# A nanobody against a thymidylate kinase-like domain

The starting design is a 112-residue nanobody directed at a thymidylate kinase-like domain-containing protein from Micrococcaceae. It sits against a helical stretch of the target and the neighboring loop and strands, using its framework and its CDR2 and CDR3 loops. All structures and outcomes here are computed predictions, not measurements.

Target: MITTEITQRPVHHPKALRFSGTLIVLGIDGSGKSTAVAALVHALKQEDVLAQRVANPAARKWLNHRVANSRFEISRATQDGIESIFRLFNVARNTIKASLFSGVTVMDRHVACQLALRQVRGLPQGRFFLWLALACAKDADVVVLDVGADTAYSRIQQRGEDTETKEFLEASRNAYLEMAARHKWTVISSAQRVDGVVDELLAVLDK

Starting design: EVQLVESGGGLVQAGGSLRLSCVASGITLSNRTMAWYRQPPGNERDWVATIIDETTSYADSVKGRFTVSRDNAKNTLYLQMNSLEPEDTATYYCWDLYLNIWGQGTLVTVSS

The two are predicted to dock like this:
């Protein structure tokens, strides 16, 4: 019976999780993206899965602050150009880092974030930039974390961050969801507890 | 068990109209982001339209002719297709972005 009890209780297998690959996490400010990404990496490490988190910033908040405090005006197209250069450099660096990493790389933002900003700003997407965004994400799993714009706005206001309007959040949310629909990216509701979001993110990796 | 069931397809002459329906069970469609896709014979699935809450967007090829809407009381997503062209011939699918599930599709054939 002792031997039978051991054979009746199956040995836990660390299984069904990918041991390598890239997960790209997109979403508006206030969607809980940073919290979910941090929690996911933590959960992977608890399962003895090698995991790293990398970010692909465009320096948008820094640039917005500099423009707001200066006497000169720059066009939205010029601001987009500067942001695109920062974003592409970081994505290229982190794509190489991910290709050399034997575990899971979780990317906080990607080139697609600049496509969403272009849509919100009324700027052309750019056929080359669109091609590049899709090519860089080709072998990755792309997820959009979604929450209603009102909820995201409330979360930002609660944190004392007053850098984005509700209208901007709504337009950005629509841009991300439209891209997800066009490119068949997974959408996960972040109106739930972070544990639920992490469970869904793990399911994306476990395909 | 979550299911999406498309209906309303059929044969129609060019210039005609059809209204497709997608009935959901196991989930509530209100406030969800849903999309319509179509797969022309021998081709990959193409995006047609998206509804995000009350905001809609359309592929350039169907803009002005197709309208997506939903009826929360009936838990149903609609695609109204007007001024149909032979190029609109395809199997039409509704798609739930959150669960990444598809319906079985409904065939639309537009004759010259």
């Amino acid at each position: 019976m002792i031997t039978t009890e051991i054979t009746q209780r199956p040995v836990h297998h660390p299984k069904a999780l990918r041991f390598s690959g890239t997960l790209i996490v997109l979403g508006i400010d206030g969607s809980g993206k940073s919290t979910a990404v941090a929690a996911l990496v933590h959960a992977l490490k608890q399962e003895d899965v090698l995991a790293q988190r990398v970010a692909n910033p465009a320096a948008r908040k820094w640039l917005n602050h500099r423009v707001a405090n200066s006497r000169f005006e720059i066009s939205r197209a010029t601001q987009d150009g500067i942001e695109s250069i920062f974003r592409l450099f970081n994505v290229a660096r982190n794509t190489i880092k991910a290709s050399l990493f034997s575990g899971v790389t979780v990317m906080d933002r990607h080139v697609a974030c600049q496509l969403a900003l272009r849509q919100v700003r009324g700027l052309p997407q750019g056929r080359f930039f669109l091609w590049l965004a899709l090519a860089c994400a080709k072998d990755a799993d792309v997820v959009v974390l979604d929450v209603g714009a009102d909820t995201a706005y409330s979360r930002i206001q609660q944190r004392g961050e007053d850098t984005e309007t509700k209208e901007f959040l709504e337009a950005s949310r629509n841009a991300y969801l439209e891209m997800a629909a066009r490119h068949k990216w997974t959408v996960i509701s972040s109106a739930q507890r972070v544990d639920g979001v992490v469970d869904e993110l793990l399911a994306v990796l476990d395909k | 068990e979550v299911q999406l069931v498309e209906s309303g397809g059929g044969l129609v002459q060019a210039g005609g109209s059809l209204r497709l329906s997608c009935v959901a069970s196991g989930i509530t469609l209100s406030n969800r982001t849903m999309a319509w896709y179509r797969q022309p014979p021998g081709n990959e699935r193409d995006w047609v339209a998206t509804i995000i809450d009350e905001t809609t967007s359309y592929a350039d090829s169907v803009k002005g002719r197709f309208t997506v809407s939903r009826d929360n009381a009936k838990n149903t997503l609609y695609l109204q297709m007007n001024s149909l062209e032979p190029e609109d011939t395809a199997t039409y699918y509704c798609w739930d972005l959150y669960l990444n599930i598809w319906g079985q599709g409904t065939l639309v054939t537009v004759s010259s």

Numbering runs sequentially along each chain, without an antibody scheme. The binder's framework residues Tyr37, Trp47 and Trp102, with Trp95 of CDR3, cover target Ala181, Arg182 and Lys184. In CDR2, Ile52 lies against target Asn174 and Leu177, while Asp53 forms a salt bridge with Arg173 but sits near the like-charged Glu170. In CDR3, Leu97 and Tyr98 reach target Val187.

Each step is compared with the working design, the best one so far.

## Step 1: tyrosine 98 to histidine

With His98, the nanobody is predicted to be a far better binder than the starting design. Tyr98 hydrogen-bonds to target Asp146 and rests against Asp146 and Val187. Histidine keeps the hydrogen bond and the Val187 contact, while binder Ile52 gains contact with target Glu178, and Leu97 with Leu177. The smaller polar ring may let both loops settle closer. This becomes the working design.

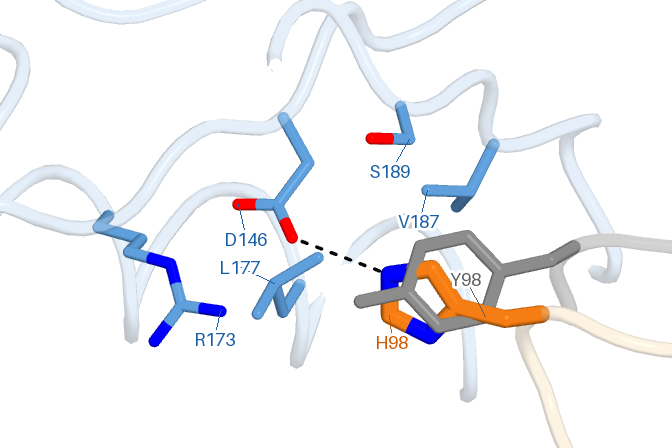
Tyrosine 98 to histidine near target Asp146 and Val187, with the old side chain gray, the new one orange and target residues blue. Only one of the repeated predictions is pictured each time, with dashes for its possible hydrogen bonds; the description keeps to bonds found in a majority of the models.

## Step 2: alanine 35 to histidine, isoleucine 52 to valine, aspartate 53 to glutamate

Simulations predict that this variant binds far less favorably than the working design. No reliable pose emerges. His35 adds bulk near target Ala181, Val52 shortens a side chain lying on the helix, and Glu53 keeps a negative charge near Glu170. Their effects cannot be separated.

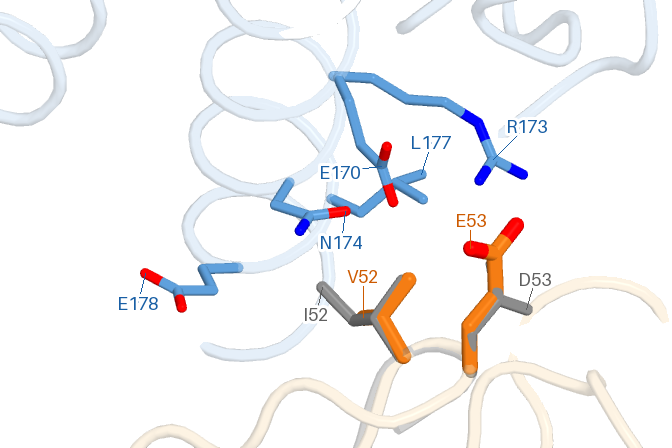
Isoleucine 52 to valine and aspartate 53 to glutamate, overlaid on the earlier pose near target Glu170, Arg173 and Leu177.

## Step 3: serine 30 to lysine, threonine 33 to valine, histidine 98 to tyrosine

With these replacements, the binder's predicted hold loosens greatly. Lys30 makes no lasting contact, and Val33, like threonine, only grazes target Leu177. Tyr98 keeps the bond to Asp146 and reaches Ser189, but binder Ile52 loses Glu178 and Tyr37 loses its bond to the Arg182 backbone. Step 1 makes the returning tyrosine the likeliest cause.

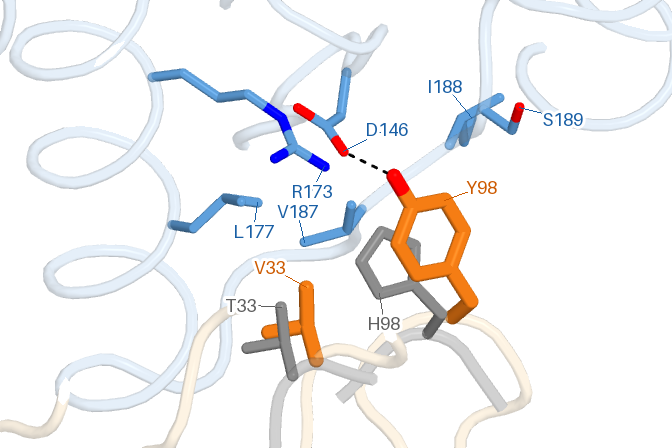
Histidine 98 to tyrosine and threonine 33 to valine, with target Asp146, Leu177, Val187 and Ser189.

## Step 4: threonine 55 to serine, histidine 98 to asparagine

When this pair is modeled, the complex is strongly destabilized, and its geometry is uncertain. In the working design, Thr55 hydrogen-bonds to target Asn174 and His98 to Asp146. Both new residues can form such bonds, so the lost methyl group or ring may matter.

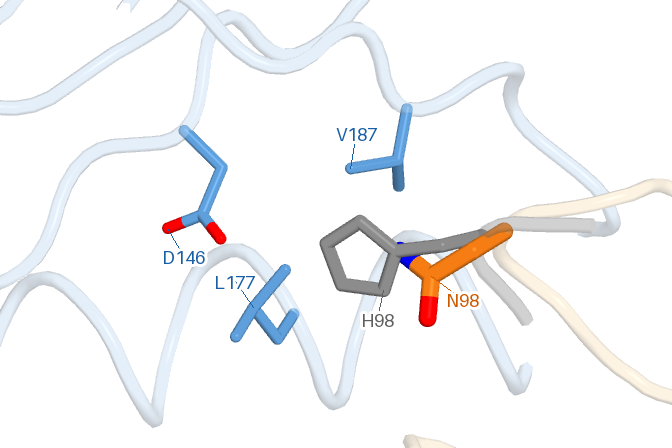
Histidine 98 to asparagine, with target Asp146, Leu177 and Val187.

## Step 5: leucine 97 to tryptophan

Trp97 seems to hurt predicted binding badly. Leu97 fits among target Leu177, Ala180, Ala181 and Val187, a nonpolar patch between helix and strand. Tryptophan yields no dependable pose, probably because its double ring needs more room.

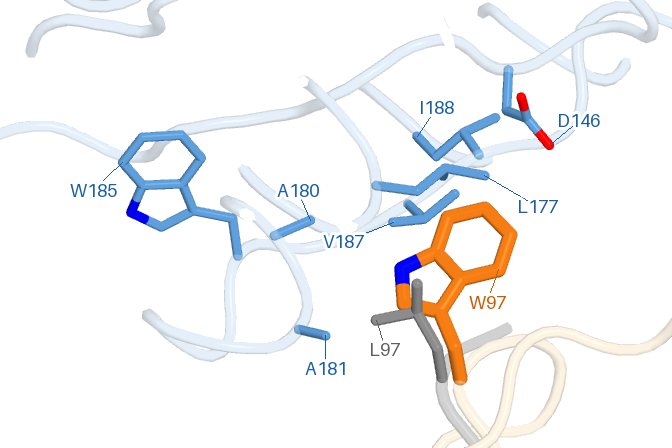
Leucine 97 to tryptophan, overlaid on the earlier pose near target Leu177, Ala180, Ala181 and Val187.

## Step 6: leucine 97 to phenylalanine

With Phe97, the nanobody is predicted to be a far poorer binder. Even this smaller ring leaves its placement unresolved. The patch that holds leucine apparently selects for shape as well as hydrophobicity.

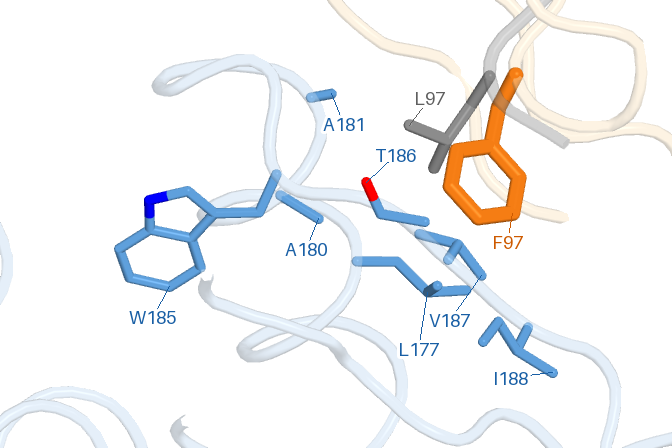
Leucine 97 to phenylalanine, overlaid on the earlier pose near target Leu177, Ala181 and Val187.

## Step 7: isoleucine 52 to leucine, threonine 55 to isoleucine, serine 57 to isoleucine

This variant is computed to bind far less favorably and has no convincing pose. Binder Thr55 and Ser57 offer hydroxyls to target Asn174 and Glu178, which isoleucine cannot do. That loss is a plausible cause, though the altered branching at 52 may contribute.

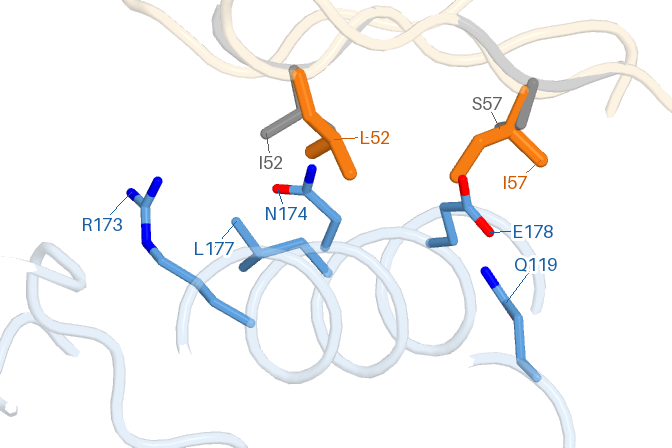
Isoleucine 52 to leucine and serine 57 to isoleucine, overlaid on the earlier pose near target Asn174, Leu177 and Glu178.

## Step 8: serine 57 to glycine

With Gly57, the computed hold loosens sharply, and the binder cannot be placed reliably. Glycine removes the side chain that touches and hydrogen-bonds to target Glu178, and it makes the backbone more flexible. Either effect could unsettle CDR2.

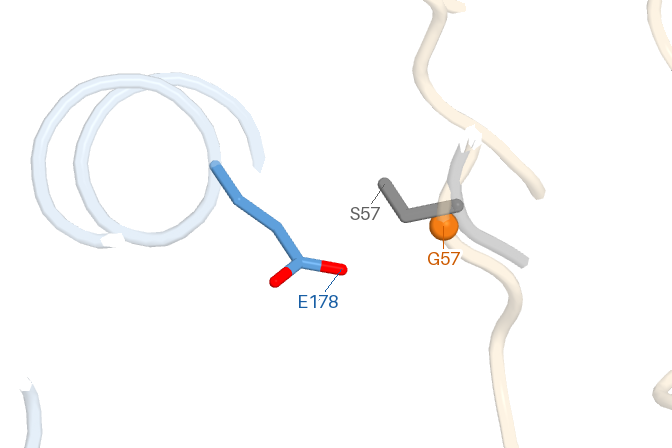
Serine 57 to glycine beside target Glu178.

## Step 9: isoleucine 52 to valine, leucine 97 to tyrosine

Modeling these replacements greatly destabilizes the complex. No trustworthy pose remains to inspect. Tyr97 puts another aromatic ring where leucine meets target Ala180 and Val187, which fits steps 5 and 6, although Val52 may share the blame.

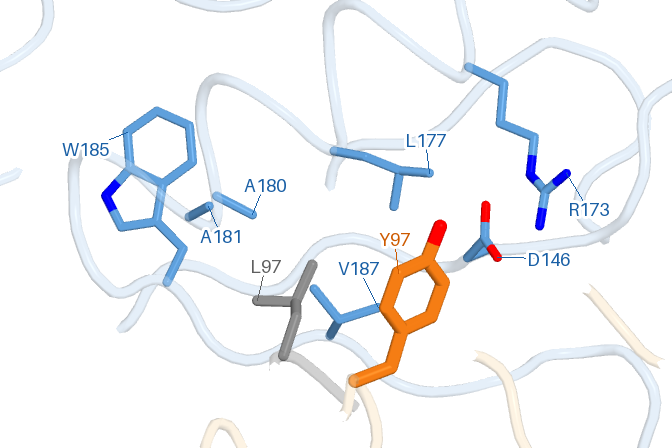
Leucine 97 to tyrosine, with target Leu177, Ala180, Ala181 and Val187.

## Step 10: alanine 35 to glycine, isoleucine 52 to valine

This pair seems to hurt predicted binding severely. Val52 keeps isoleucine's contacts with target Asn174, Leu177 and Glu178, while Gly35 gives up a faint touch on Ala181. Further away, binder Leu97 loses Ala181, and His98 loses Asp146 and Val187. Trimming these side chains may change how CDR3 sits.

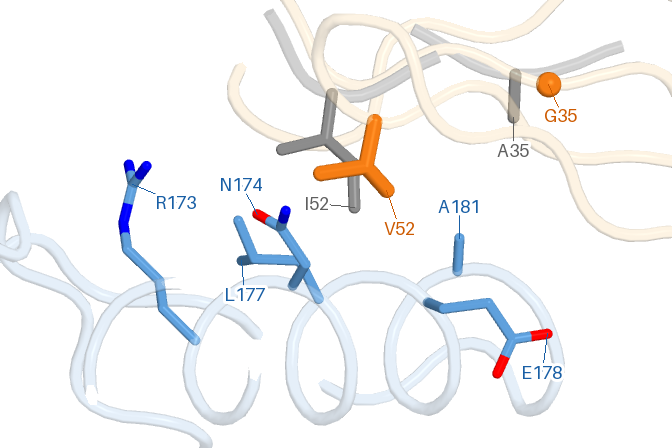
Isoleucine 52 to valine and alanine 35 to glycine, with target Asn174, Leu177, Glu178 and Ala181.

## Step 11: threonine 33 to aspartate

With Asp33, the nanobody is expected to be a much poorer binder. Where threonine brushes target Leu177, aspartate forms a salt bridge with Arg173 but also approaches the negative Asp146. The pose shifts, and binder Tyr37, Trp95 and Leu97 each lose contacts. Repulsion and displacement appear to outweigh the new bridge.

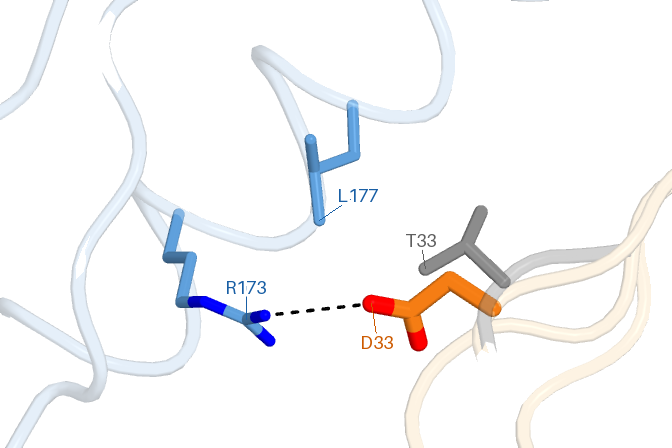
Threonine 33 to aspartate, with target Arg173 and Leu177.

## Step 12: isoleucine 52 to leucine

Simulations predict that the Leu52 variant binds far less favorably. Leucine still meets target Asn174 and Leu177 but misses Glu178, and binder His98 loses Asp146 and Val187. These side chains are isomers, so isoleucine's branch next to the backbone probably suits the helix surface better.

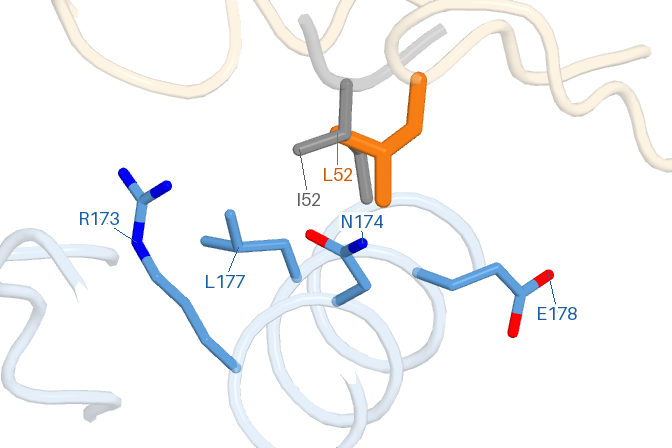
Isoleucine 52 to leucine, with target Asn174, Leu177 and Glu178.

## Step 13: serine 57 to threonine, leucine 97 to valine

With this pair, the predicted hold tightens. Thr57 preserves serine's hydrogen bond and packing with target Glu178. Val97 keeps only Ala181 of leucine's partners, and binder His98 loses Asp146 and Val187. The contacts do not explain the gain, and they caution against blaming steps 10 and 12 on His98 alone. Both replacements join the working design.

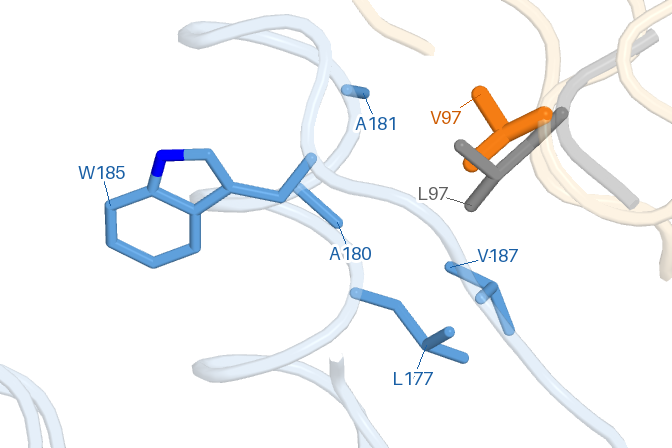
Leucine 97 to valine, with target Leu177, Ala180, Ala181 and Val187.

## Step 14: isoleucine 27 to valine, arginine 32 to glutamine, threonine 33 to arginine

When these CDR1 replacements are modeled, the complex is greatly destabilized and lacks a clear pose. Binder Ile27 and Arg32 have no lasting target contacts, while Thr33 skims Leu177 and Ala181. A long, charged Arg33 may fit poorly there, but the other changes could also reshape the loop.

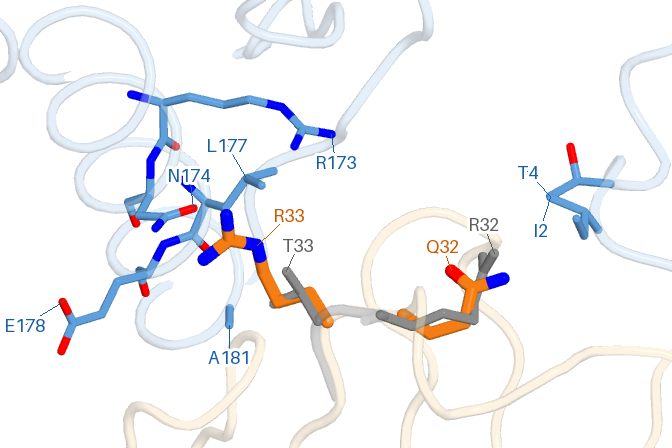
Threonine 33 to arginine and arginine 32 to glutamine, overlaid on the earlier pose near target Arg173, Leu177 and Ala181.

## Step 15: threonine 33 to valine, threonine 50 to serine, aspartate 53 to serine

This combination seems to help predicted binding. Val33 now packs against target Leu177, as suits a nonpolar side chain. Ser50 eases away from Ala181, and Ser53 removes the negative charge near Glu170. Binder His98 regains Asp146 and Val187, and Tyr37 adds a bond to the Lys184 backbone. No single replacement can take the credit, and all three enter the working design.

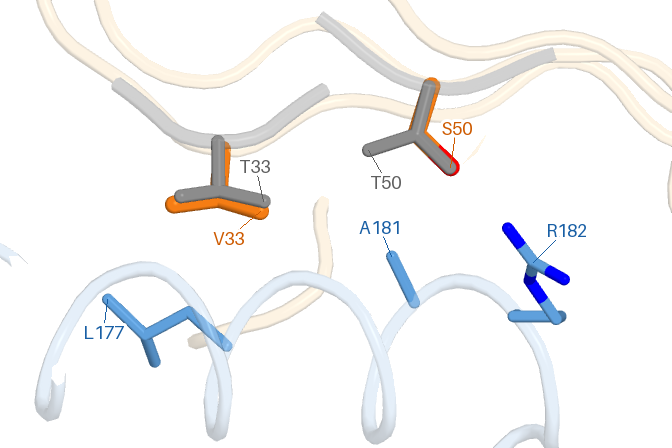
Threonine 33 to valine and threonine 50 to serine, with target Leu177, Ala181 and Arg182.

## Step 16: serine 50 to tyrosine

With Tyr50, the nanobody is predicted to be a far poorer binder. Serine sits just within reach of target Ala181 and Arg182, whereas tyrosine gives no credible pose. The gap is probably too narrow for a ring.

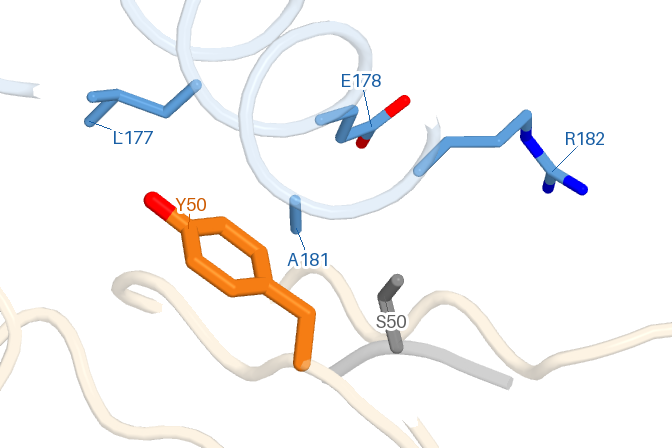
Serine 50 to tyrosine, with target Ala181 and Arg182.

## Step 17: serine 30 to lysine, threonine 57 to serine, histidine 98 to arginine

This variant is predicted to bind less favorably than the working design. Lys30 stays clear of the target, and Ser57 keeps the bond to Glu178. Arg98 forms a salt bridge with target Asp146, but gives up histidine's packing on Leu177 and Val187 and approaches the positive Arg173. That trade may explain the decline, though it is not tested alone.

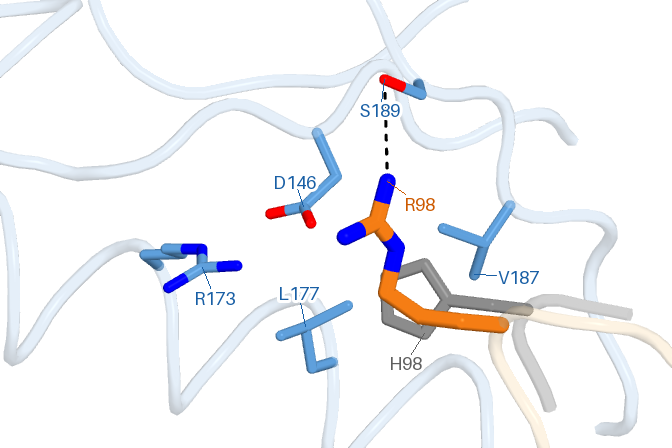
Histidine 98 to arginine, with target Asp146, Arg173, Leu177 and Val187.

## Step 18: valine 33 to lysine, isoleucine 52 to phenylalanine, threonine 57 to lysine

With these replacements, the computed hold loosens greatly, leaving no well-defined pose. Compact side chains against target Leu177 and Glu178 all give way to larger ones. Lys57 could in principle pair with Glu178, but crowding may outweigh any attraction.

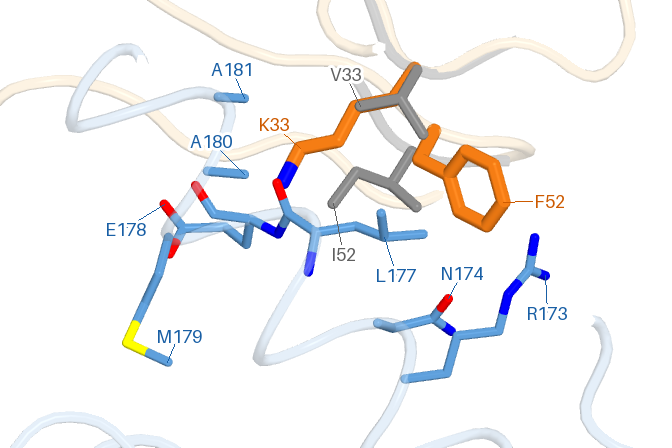
Isoleucine 52 to phenylalanine and valine 33 to lysine, overlaid on the earlier pose near target Leu177 and Glu178.

## The final design

The best design comes from step 15 and carries Val33, Ser50, Ser53, Thr57, Val97 and His98. Its interface is modeled with confidence, and it is predicted to bind far better than the starting design.

Final design: EVQLVESGGGLVQAGGSLRLSCVASGITLSNRVMAWYRQPPGNERDWVASIISETTTYADSVKGRFTVSRDNAKNTLYLQMNSLEPEDTATYYCWDVHLNIWGQGTLVTVSS

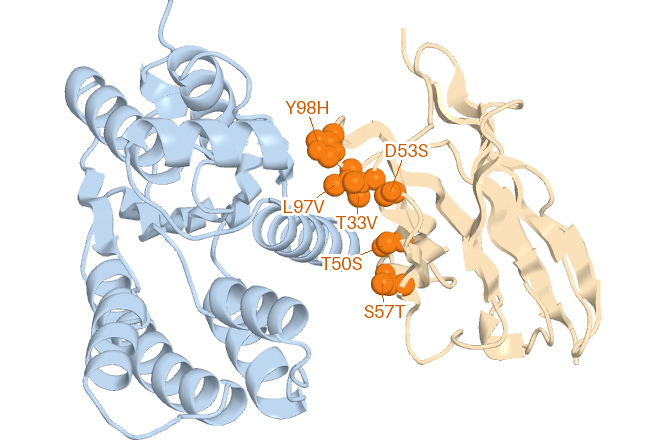
The final complex, with the target pale blue, the binder pale orange and the replaced side chains as orange spheres.

## What this target wants from a binder

The predictions favor compact nonpolar side chains along the target helix: Val33 and Ile52 against Leu177, and Val97 between Ala181 and Val187. Binder Tyr37, Trp47, Trp95 and Trp102 remain throughout, covering target Ala181, Arg182 and Lys184, with Tyr37 bonding to the backbone.

At the acidic edges, the models favor modest hydrogen-bonding residues: a hydroxyl at 57 for target Glu178, and histidine at 98 for Asp146. The best design also keeps position 50 small and 53 neutral.

The predictions argue against aromatic rings at 50 and 97, leucine at 52, glycine at 57 and tyrosine at 98. Charges at 33 or 98 also appear risky, because target Asp146 and Arg173 lie close enough that pairing with one can mean repelling the other.